# Case Study: Substitutions at a Helical Binding Surface

The target is the OmpR/PhoB-type domain-containing protein from Nitrobacteraceae.

Target sequence: MTELSKQELVVKVAALTATIEDMRRSMVLAASLPAGWRLTPKERDLFLALISNETVTKPMAMVILYGANQDGRETHSVDVFISRIRRKTEDHSVTIETINRTGYRLVDRLVWAKTLKLDTCVAH

Starting binder sequence: MSEEEILEEKLKIELLEKLIKFLKKMKKEKIINPGKYIVARNLFKGIKNGDNIYTLMEQFDAVFPDE

Co-folded model of the target and the binder:
């Protein structure tokens, strides 16, 4: 089988990159959380991950918060964001459980997904 | 272009194809997983920014273990 030349590899990377750009433009993430919670964009993104996944691991949270370039940040930065979310949502019966050395989970996740009209963001 | 650079380009292709597969699956199933979508977006941005491809693949595997 013929392997791609160096030039063909570069062209293929560019083509696949363009494909993803087109797919992202056609996909609109229309998830919103109550304005009264006053979550920052990063806190919103992390909470949406807690809705959509049974467990959000610390590595997953780090990619959500900082992407691939984490500037030497440690995973305890996730704990700070979780603490902020807990504070902002404590009057609304939101419970985020710490899973020792693994990550976090939202208690009553599926109930919250329904309540917030995010049912299409939860896979069984 | 070194052999290492060729390998890294091949790895970029592999990761890009995995991201496309995930996005196509999400669109086909009409179930949008915001957390995994944000991860995919950030990994894609990492590829465009020239971030370390081995790091990006480790991050992908940690979030998408079935693939």
């Amino acid at each position: 089988m013929t392997e791609l030349s160096k030039q063909e590899l570069v062209v293929k990377v560019a083509a696949l990159t363009a494909t993803i750009e087109d797919m992202r433009r056609s996909m609109v993430l229309a998830a919103s959380l109550p304005a009264g919670w006053r979550l920052t964009p990063k806190e919103r993104d992390l909470f949406l991950a807690l809705i959509s996944n049974e467990t959000v691991t610390k590595p997953m949270a780090m990619v959500i918060l900082y992407g691939a370039n984490q500037d030497g940040r440690e995973t305890h930065s996730v704990d700070v964001f979780i603490s902020r979310i807990r504070r902002k949502t404590e009057d609304h019966s939101v419970t985020i459980e710490t899973i020792n050395r693994t990550g976090y989970r939202l208690v009553d996740r599926l109930v919250w997904a329904k309540t917030l009209k995010l049912d299409t963001c939860v896979a069984h | 272009m070194s052999e290492e650079e060729i390998l890294e380009e091949k790895l970029k292709i592999e990761l890009l194809e995995k991201l496309i597969k995930f996005l196509k699956k999400m669109k086909k199933e009409k179930i949008i997983n915001p957390g995994k979508y944000i991860v995919a977006r950030n990994l894609f941005k990492g590829i465009k920014n020239g971030d370390n491809i081995y790091t990006l693949m480790e991050q992908f595997d940690a979030v998408f273990p079935d693939e």

Every structure and every effect on binding described here was computed, not measured: each verdict reflects how a structure prediction model scored the modelled interface.

## Round 1: R41H and Q59E

Two binder residues changed together, R41 to histidine in helix 2 and Q59 to glutamate in helix 3. Against the parent sequence, here the starting design, the pair was predicted to be strongly harmful, and neither substitution was kept. R41 had formed a salt bridge with the target's D45; H41 instead hydrogen-bonded to the target's R24. Q59 had rested against V63 and A68 of the target, whereas E59 kept V63, lost A68 and gained a hydrogen bond to Q70. Nearby, binder residues N33 and G35 lost their hydrogen bonds to the backbone of the target's S52. One plausible cost is the lost charge pairing with D45, but the two substitutions were never separated, so the blame can't be assigned.

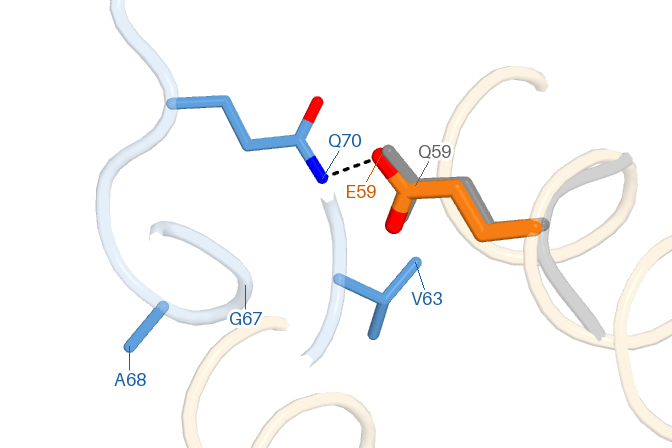
Close-up of Q59E with V63, G67, A68 and Q70 of the target; the old side chain is gray, the new one orange and the target's residues blue. In every panel, a dashed line is a polar contact in that particular model; the text goes by what most predictions agree on, which may be fewer bonds.

## Round 2: Y37A

In helix 2 of the binder, Y37 was replaced by alanine. This was predicted to be harmful, so the parent sequence stayed as it was. The tyrosine had made only light contact with R24, M27 and L29 of the target, and the alanine made no lasting contact at all. Binder residue N33 also lost its contact with the target's S52. The likely reason is size: alanine is too small to fill the space that the aromatic ring had covered, even loosely.

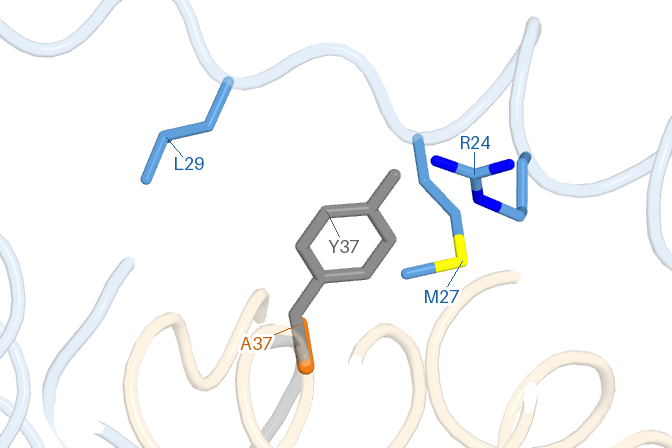
Close-up of Y37A beside R24, M27 and L29 of the target.

## Round 3: I31V

I31, in the loop leading into helix 2, became valine. The substitution was predicted to be harmless, with no real change in either direction, and it was not carried forward. The isoleucine had lightly touched T120, C121, V122 and A123 near the target's C-terminal end; the valine touched only T120 and V122. Both side chains are nonpolar and differ by a single carbon, which probably explains why so little changed.

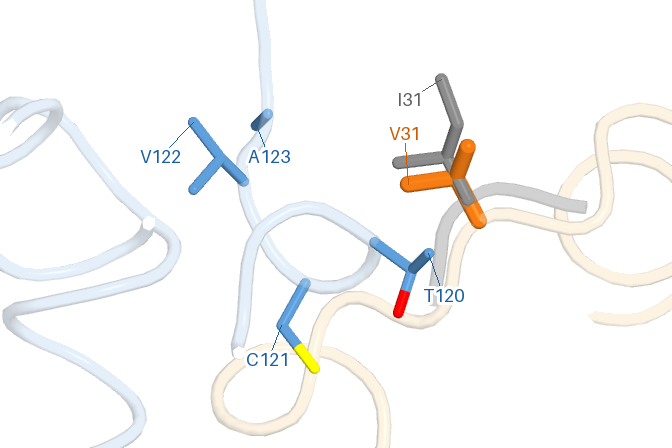
Close-up of I31V beside T120, C121, V122 and A123 of the target.

## Round 4: E17K

On helix 1, E17 was exchanged for lysine, reversing its charge. The prediction was again neutral, and the parent sequence was retained. E17 had paired with the target's K12 in a salt bridge while lying against the target's L16. K17 gave up the salt bridge but kept the contact with L16, and the binder's Y37 gained a contact with the target's M27. It may be that the retained contact with L16, made by the carbon chain of the lysine, mattered as much as the lost charge pair.

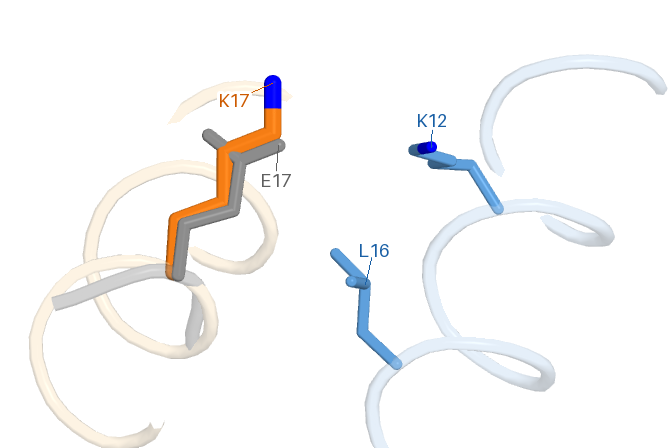
Close-up of E17K beside K12 and L16 of the target.

## Round 5: F44R and Q59F

This round paired F44 to arginine, in helix 2, with Q59 to phenylalanine, in helix 3. Together they were predicted to be strongly harmful and were dropped. F44 had lain against T17, I20, E21 and R24 of the target. R44 kept I20 and formed a salt bridge with E21, but it also brought a positive charge close to the positively charged R24. Meanwhile the binder's K48 lost both its own salt bridge with E21 and its contact with T17. F59 kept the contacts with V63 and A68 and added Q70. The contacts point towards position 44, where a charged side chain replaced a greasy aromatic one, but the pairing leaves that unproven.

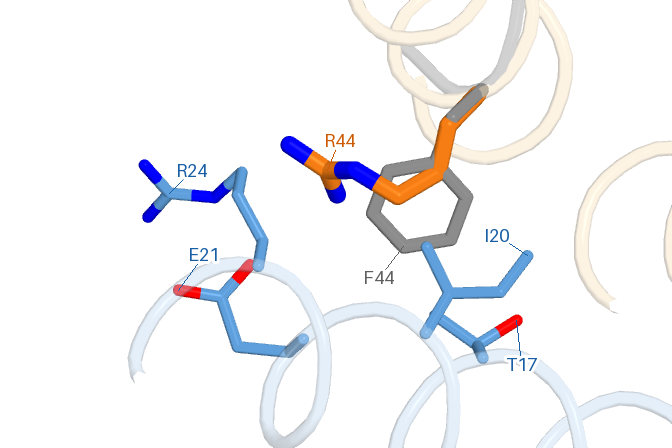
Close-up of F44R beside T17, I20, E21 and R24 of the target.

## Round 6: L43N

L43, also in helix 2, became asparagine. It was predicted to be harmful, and the parent sequence was kept. The leucine had only grazed the target's V63, and the asparagine had no steady contact with the target. The changes around it were larger: the binder's N42 lost its contact with G67, while L56 and Q59 both lost theirs with A68, although Q59 gained a hydrogen bond to the backbone of G67. Swapping a nonpolar side chain for a polar one may have disturbed how this part of the binder settles on the target.

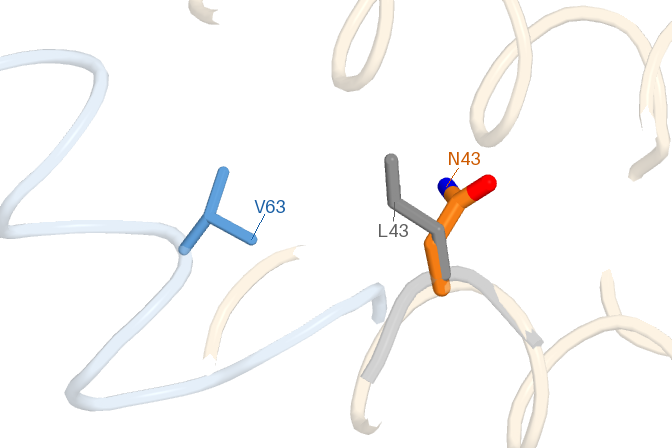
Close-up of L43N beside V63 of the target.

## Round 7: E17D and N42Y

Here E17 on helix 1 was shortened to aspartate, and N42 in helix 2 became tyrosine. The combination was predicted to be strongly harmful and went no further. D17 lost the salt bridge with the target's K12 and kept only a faint contact with L16. N42 had used its side chain to hydrogen-bond to the backbone of V63 and I64, and had touched G67. Y42 kept the bond to I64's backbone, lost the one to V63, and gained hydrogen bonds to K42 and D45 as well as contacts with V63 and I64. The binder's R41, however, lost its salt bridge with D45 and came close to R24, a like charge. The bulk of tyrosine may have crowded its surroundings, though the round can't separate its effect from that of E17D.

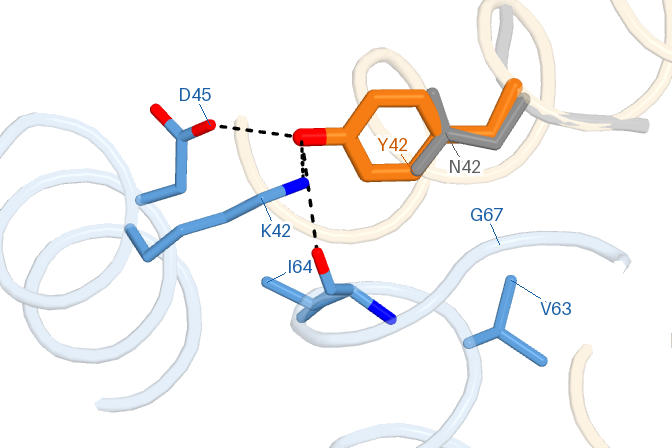
Close-up of N42Y beside K42, D45, V63, I64 and G67 of the target.

## Round 8: I31A and P34A

Two neighboring positions were changed to alanine: I31 in the loop, and P34 at the start of helix 2. The pair was predicted to be helpful, and both substitutions were carried into the parent sequence. A31 still made light contact with T120 and A123 of the target. P34 had touched L29, L48, S52 and C121; A34 kept only L29 but gained a backbone-to-backbone hydrogen bond with C121. The binder's I32 added similar bonds to V122 and A123, and the N33 side chain reached the backbone of A123. Proline has no backbone N–H to offer, so its removal plausibly allowed closer backbone pairing. The share owed to I31A is unknown.

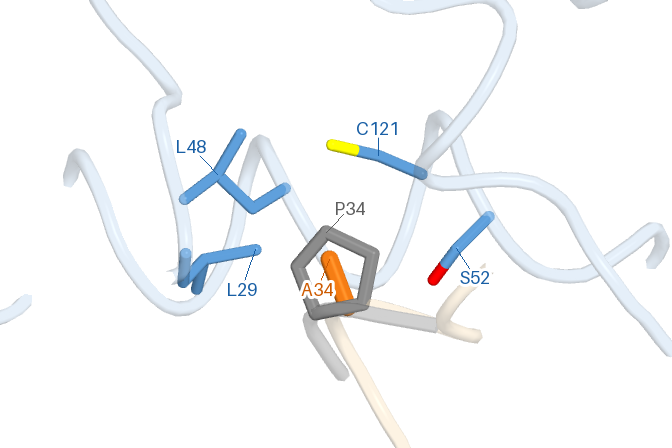
Close-up of P34A beside L29, L48, S52 and C121 of the target.

## Round 9: Q59M

With the two alanines now in place, Q59 in helix 3 was changed to methionine. The change was predicted to be harmless, and glutamine stayed. Both side chains rested on V63 and A68 of the target. Elsewhere in the binder, I32 gained a contact with L29 while L56 lost one with A68. Glutamine and methionine are similar in length and neither carries a charge, which fits the lack of any clear effect.

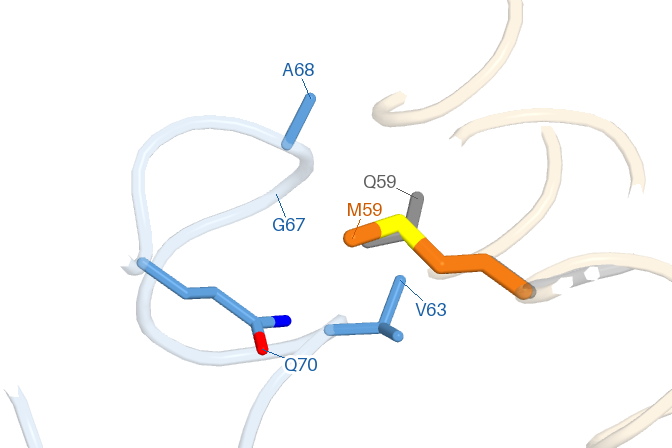
Close-up of Q59M beside V63, G67, A68 and Q70 of the target.

## Round 10: L16M and F44Q

L16 on helix 1 became methionine, and F44 in helix 2 became glutamine. Jointly they were predicted to be neutral, so the parent sequence did not change. M16 kept the target's V13 and L16 and also reached I20. Q44 held on to I20 but gave up T17, E21 and R24. Among other shifts, the binder's Y37 gained a hydrogen bond to the backbone of R24, while E17 and I20 lost contact with the target's L16. Gains and losses may simply have offset one another; a cost at one position could be hidden by a benefit at the other.

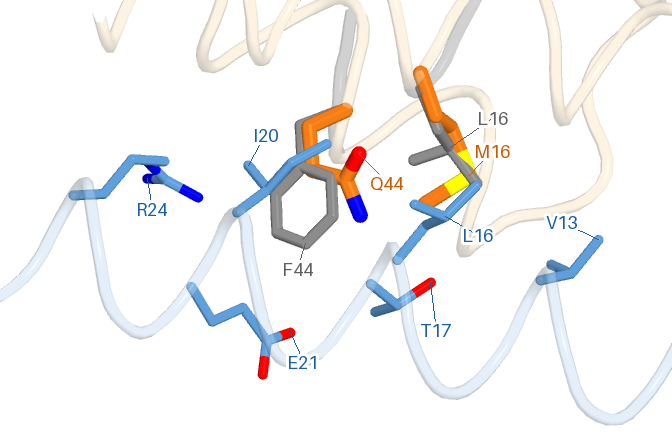
Close-up of L16M and F44Q beside V13, L16, T17, I20, E21 and R24 of the target.

## Round 11: L16I and T55F

L16 was altered again, this time to isoleucine, together with T55 to phenylalanine in helix 3. The prediction was strongly harmful, and both were discarded. I16 kept the target's V13 and L16 and added K12. T55 had scarcely met A68, whereas F55 lay against both A68 and Q70. At the far end of helix 1, the binder's M1 lost its contact with K6, and E9 and K10 lost theirs with L9. The new side chains therefore made more contact, not less, and the contacts don't account for the size of the drop.

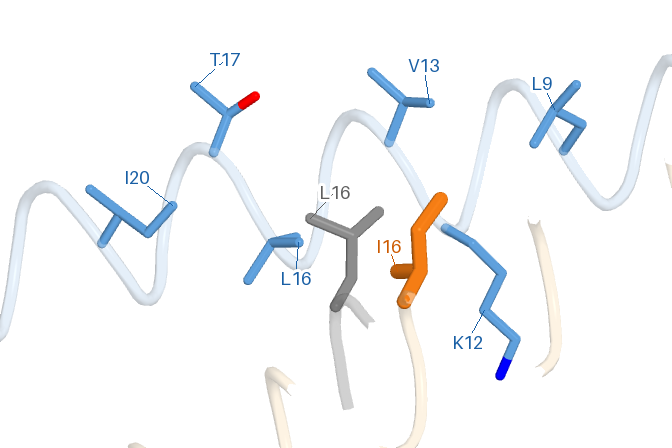
Close-up of L16I beside L9, K12, V13, L16, T17 and I20 of the target.

## Round 12: E14K

E14, on helix 1, was changed to lysine. This charge reversal was predicted to be harmless and was not adopted. Neither side chain had any steady contact with the target, and no other contact changed. Distance from the target is the simplest explanation.

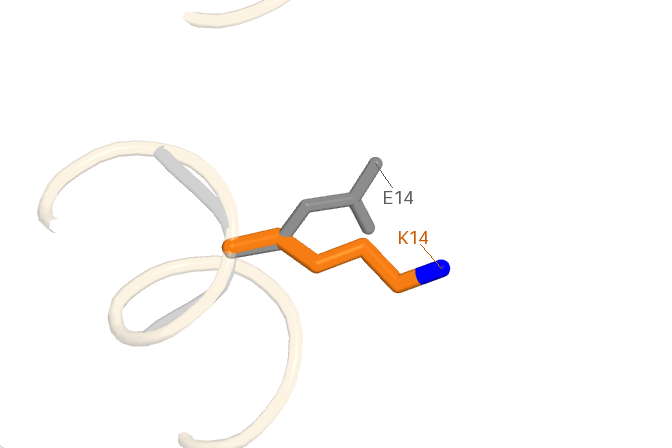
Close-up of E14K, with no target residue close enough to be drawn.

## Round 13: R41M

In helix 2, R41 was replaced by methionine, this time on its own. The substitution was predicted to be helpful and joined the parent sequence. R41 had formed a salt bridge with the target's D45; M41 gave that up and lay against R24 instead. The binder's L23 also gained a contact with I20. An uncharged side chain probably sits more comfortably beside the positively charged R24 than an arginine does, and that may outweigh the lost salt bridge.

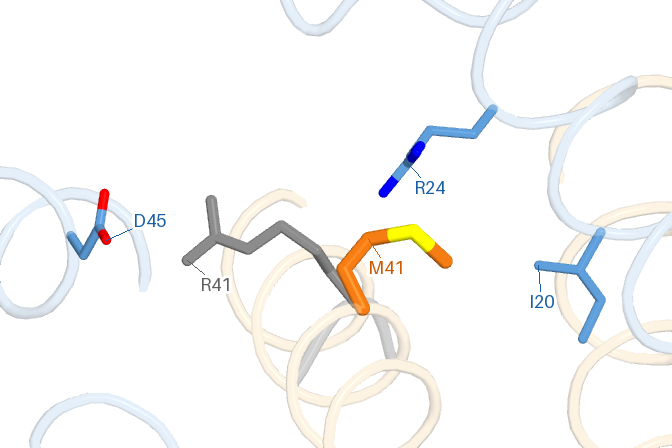
Close-up of R41M beside I20, R24 and D45 of the target.

## Round 14: I6Y

Near the start of helix 1, I6 became tyrosine. The outcome was predicted to be neutral, and isoleucine was kept. I6 had rested on the target's K6. Y6 left it for L4 and L9, and formed hydrogen bonds to E3 and to the backbone of L4. More contacts brought no predicted gain, perhaps because the new ones merely replaced the old one at the edge of the interface.

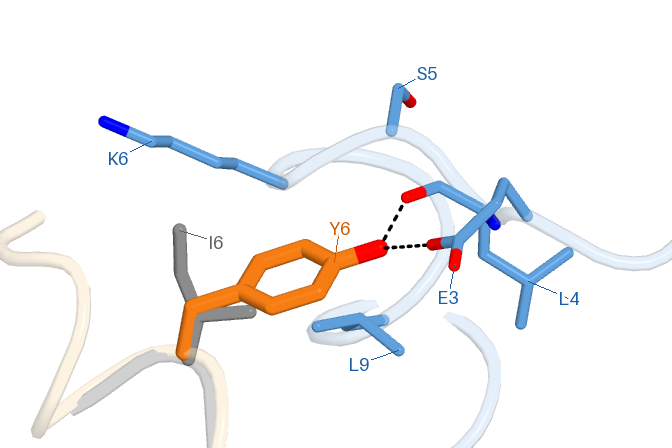
Close-up of I6Y beside E3, L4, S5, K6 and L9 of the target.

## Round 15: K27Q

K27, towards the end of helix 1, was changed to glutamine. This too was predicted to make no real difference, and the lysine remained. K27 had only brushed S26 and M27 of the target. Q27 lay against M23 and M27 and hydrogen-bonded to S26. At the other end of the helix, however, M1 lost its backbone hydrogen bond to K6, and I6 lost its contact with the same residue. The local gain may have been cancelled by these distant losses.

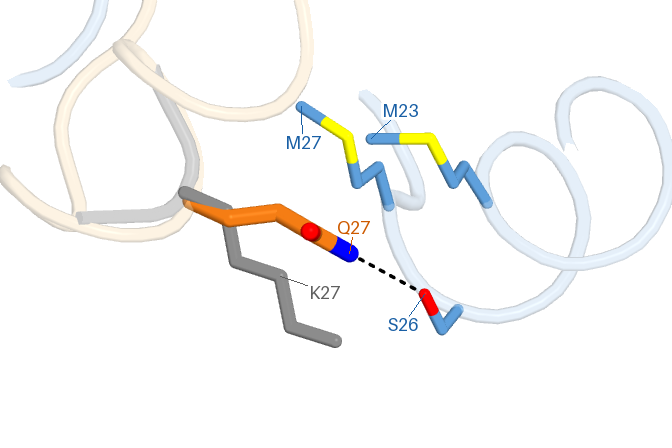
Close-up of K27Q beside M23, S26 and M27 of the target.

## Round 16: I38Y and F44A

Two helix 2 residues changed at once, I38 to tyrosine and F44 to alanine. The pair was predicted to be harmful, and the parent sequence stood. Y38 kept D45, L48 and I64 of the target, added L29, and hydrogen-bonded to R44 and D45. A44 retained only I20, losing T17 and E21. The backbone hydrogen bonds from I32 to V122 and A123, and from A34 to C121, also disappeared. Lost bulk at position 44 and lost backbone pairing both fit the result, but the two substitutions can't be judged separately.

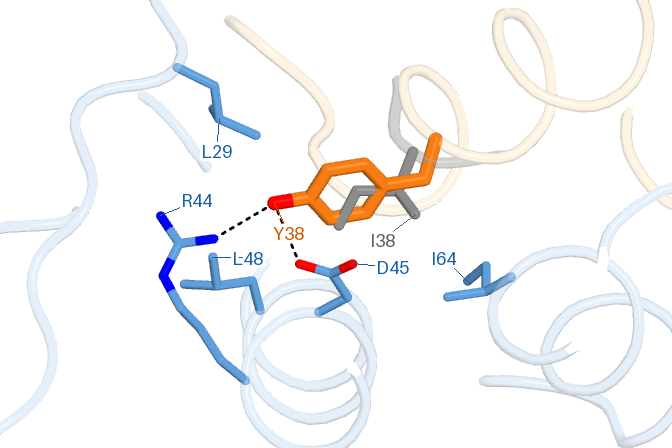
Close-up of I38Y beside L29, R44, D45, L48 and I64 of the target.

## The final design

The best design overall was the parent sequence left by R41M, carrying I31A, P34A and R41M. It was predicted to be better than the starting design, with a confidently modelled interface.

Final binder sequence: MSEEEILEEKLKIELLEKLIKFLKKMKKEKAINAGKYIVAMNLFKGIKNGDNIYTLMEQFDAVFPDE

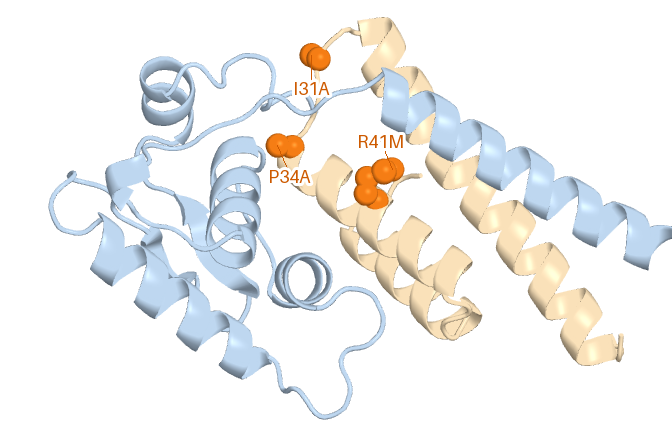
The whole final complex, with the target in pale blue, the binder in pale orange and the side chains that differ from the start (I31A, P34A and R41M) as orange spheres.

## What this target wants from a binder

The predictions favor a nonpolar stripe along helix 1. In the final model, I13, L16, L19, I20 and L23 of the binder lie along L9, V13, L16, I20 and M23 of the target. Most of these positions were never varied. At position 16, methionine was tolerated alongside F44Q, while isoleucine appeared in a strongly harmful pair, so leucine remains the safer choice.

They also favor a close backbone fit where the binder's loop meets the target's C-terminal end. Alanines at 31 and 34 came with added hydrogen bonds there. Only the pair was tested in that form, but valine alone at 31 changed nothing, which makes position 34 the more likely source of the gain.

In helix 2, the predictions favor keeping Y37 and L43, since each was harmful to replace on its own, and an uncharged, flexible side chain at 41, beside the target's R24. Position 44 seems to suit a bulky nonpolar residue: arginine and alanine both appeared in harmful pairs, though glutamine was tolerated in another. N42, which reaches the backbone of V63 and I64, is best left alone, although tyrosine was tested there only in company.

In helix 3, position 59 accepts an uncharged side chain of middling length, glutamine or methionine. Glutamate and phenylalanine are doubtful there, as is phenylalanine at 55, because each was seen only in a strongly harmful pair.

Positions 6, 14, 17 and 27 each tolerated a single substitution, which leaves them freer for other design goals. The salt bridges from E17 to K12 and from R41 to D45 could each be lost without predicted harm. What the predictions warn against is extra positive charge near R24, and counting new contacts as proof of a better binder.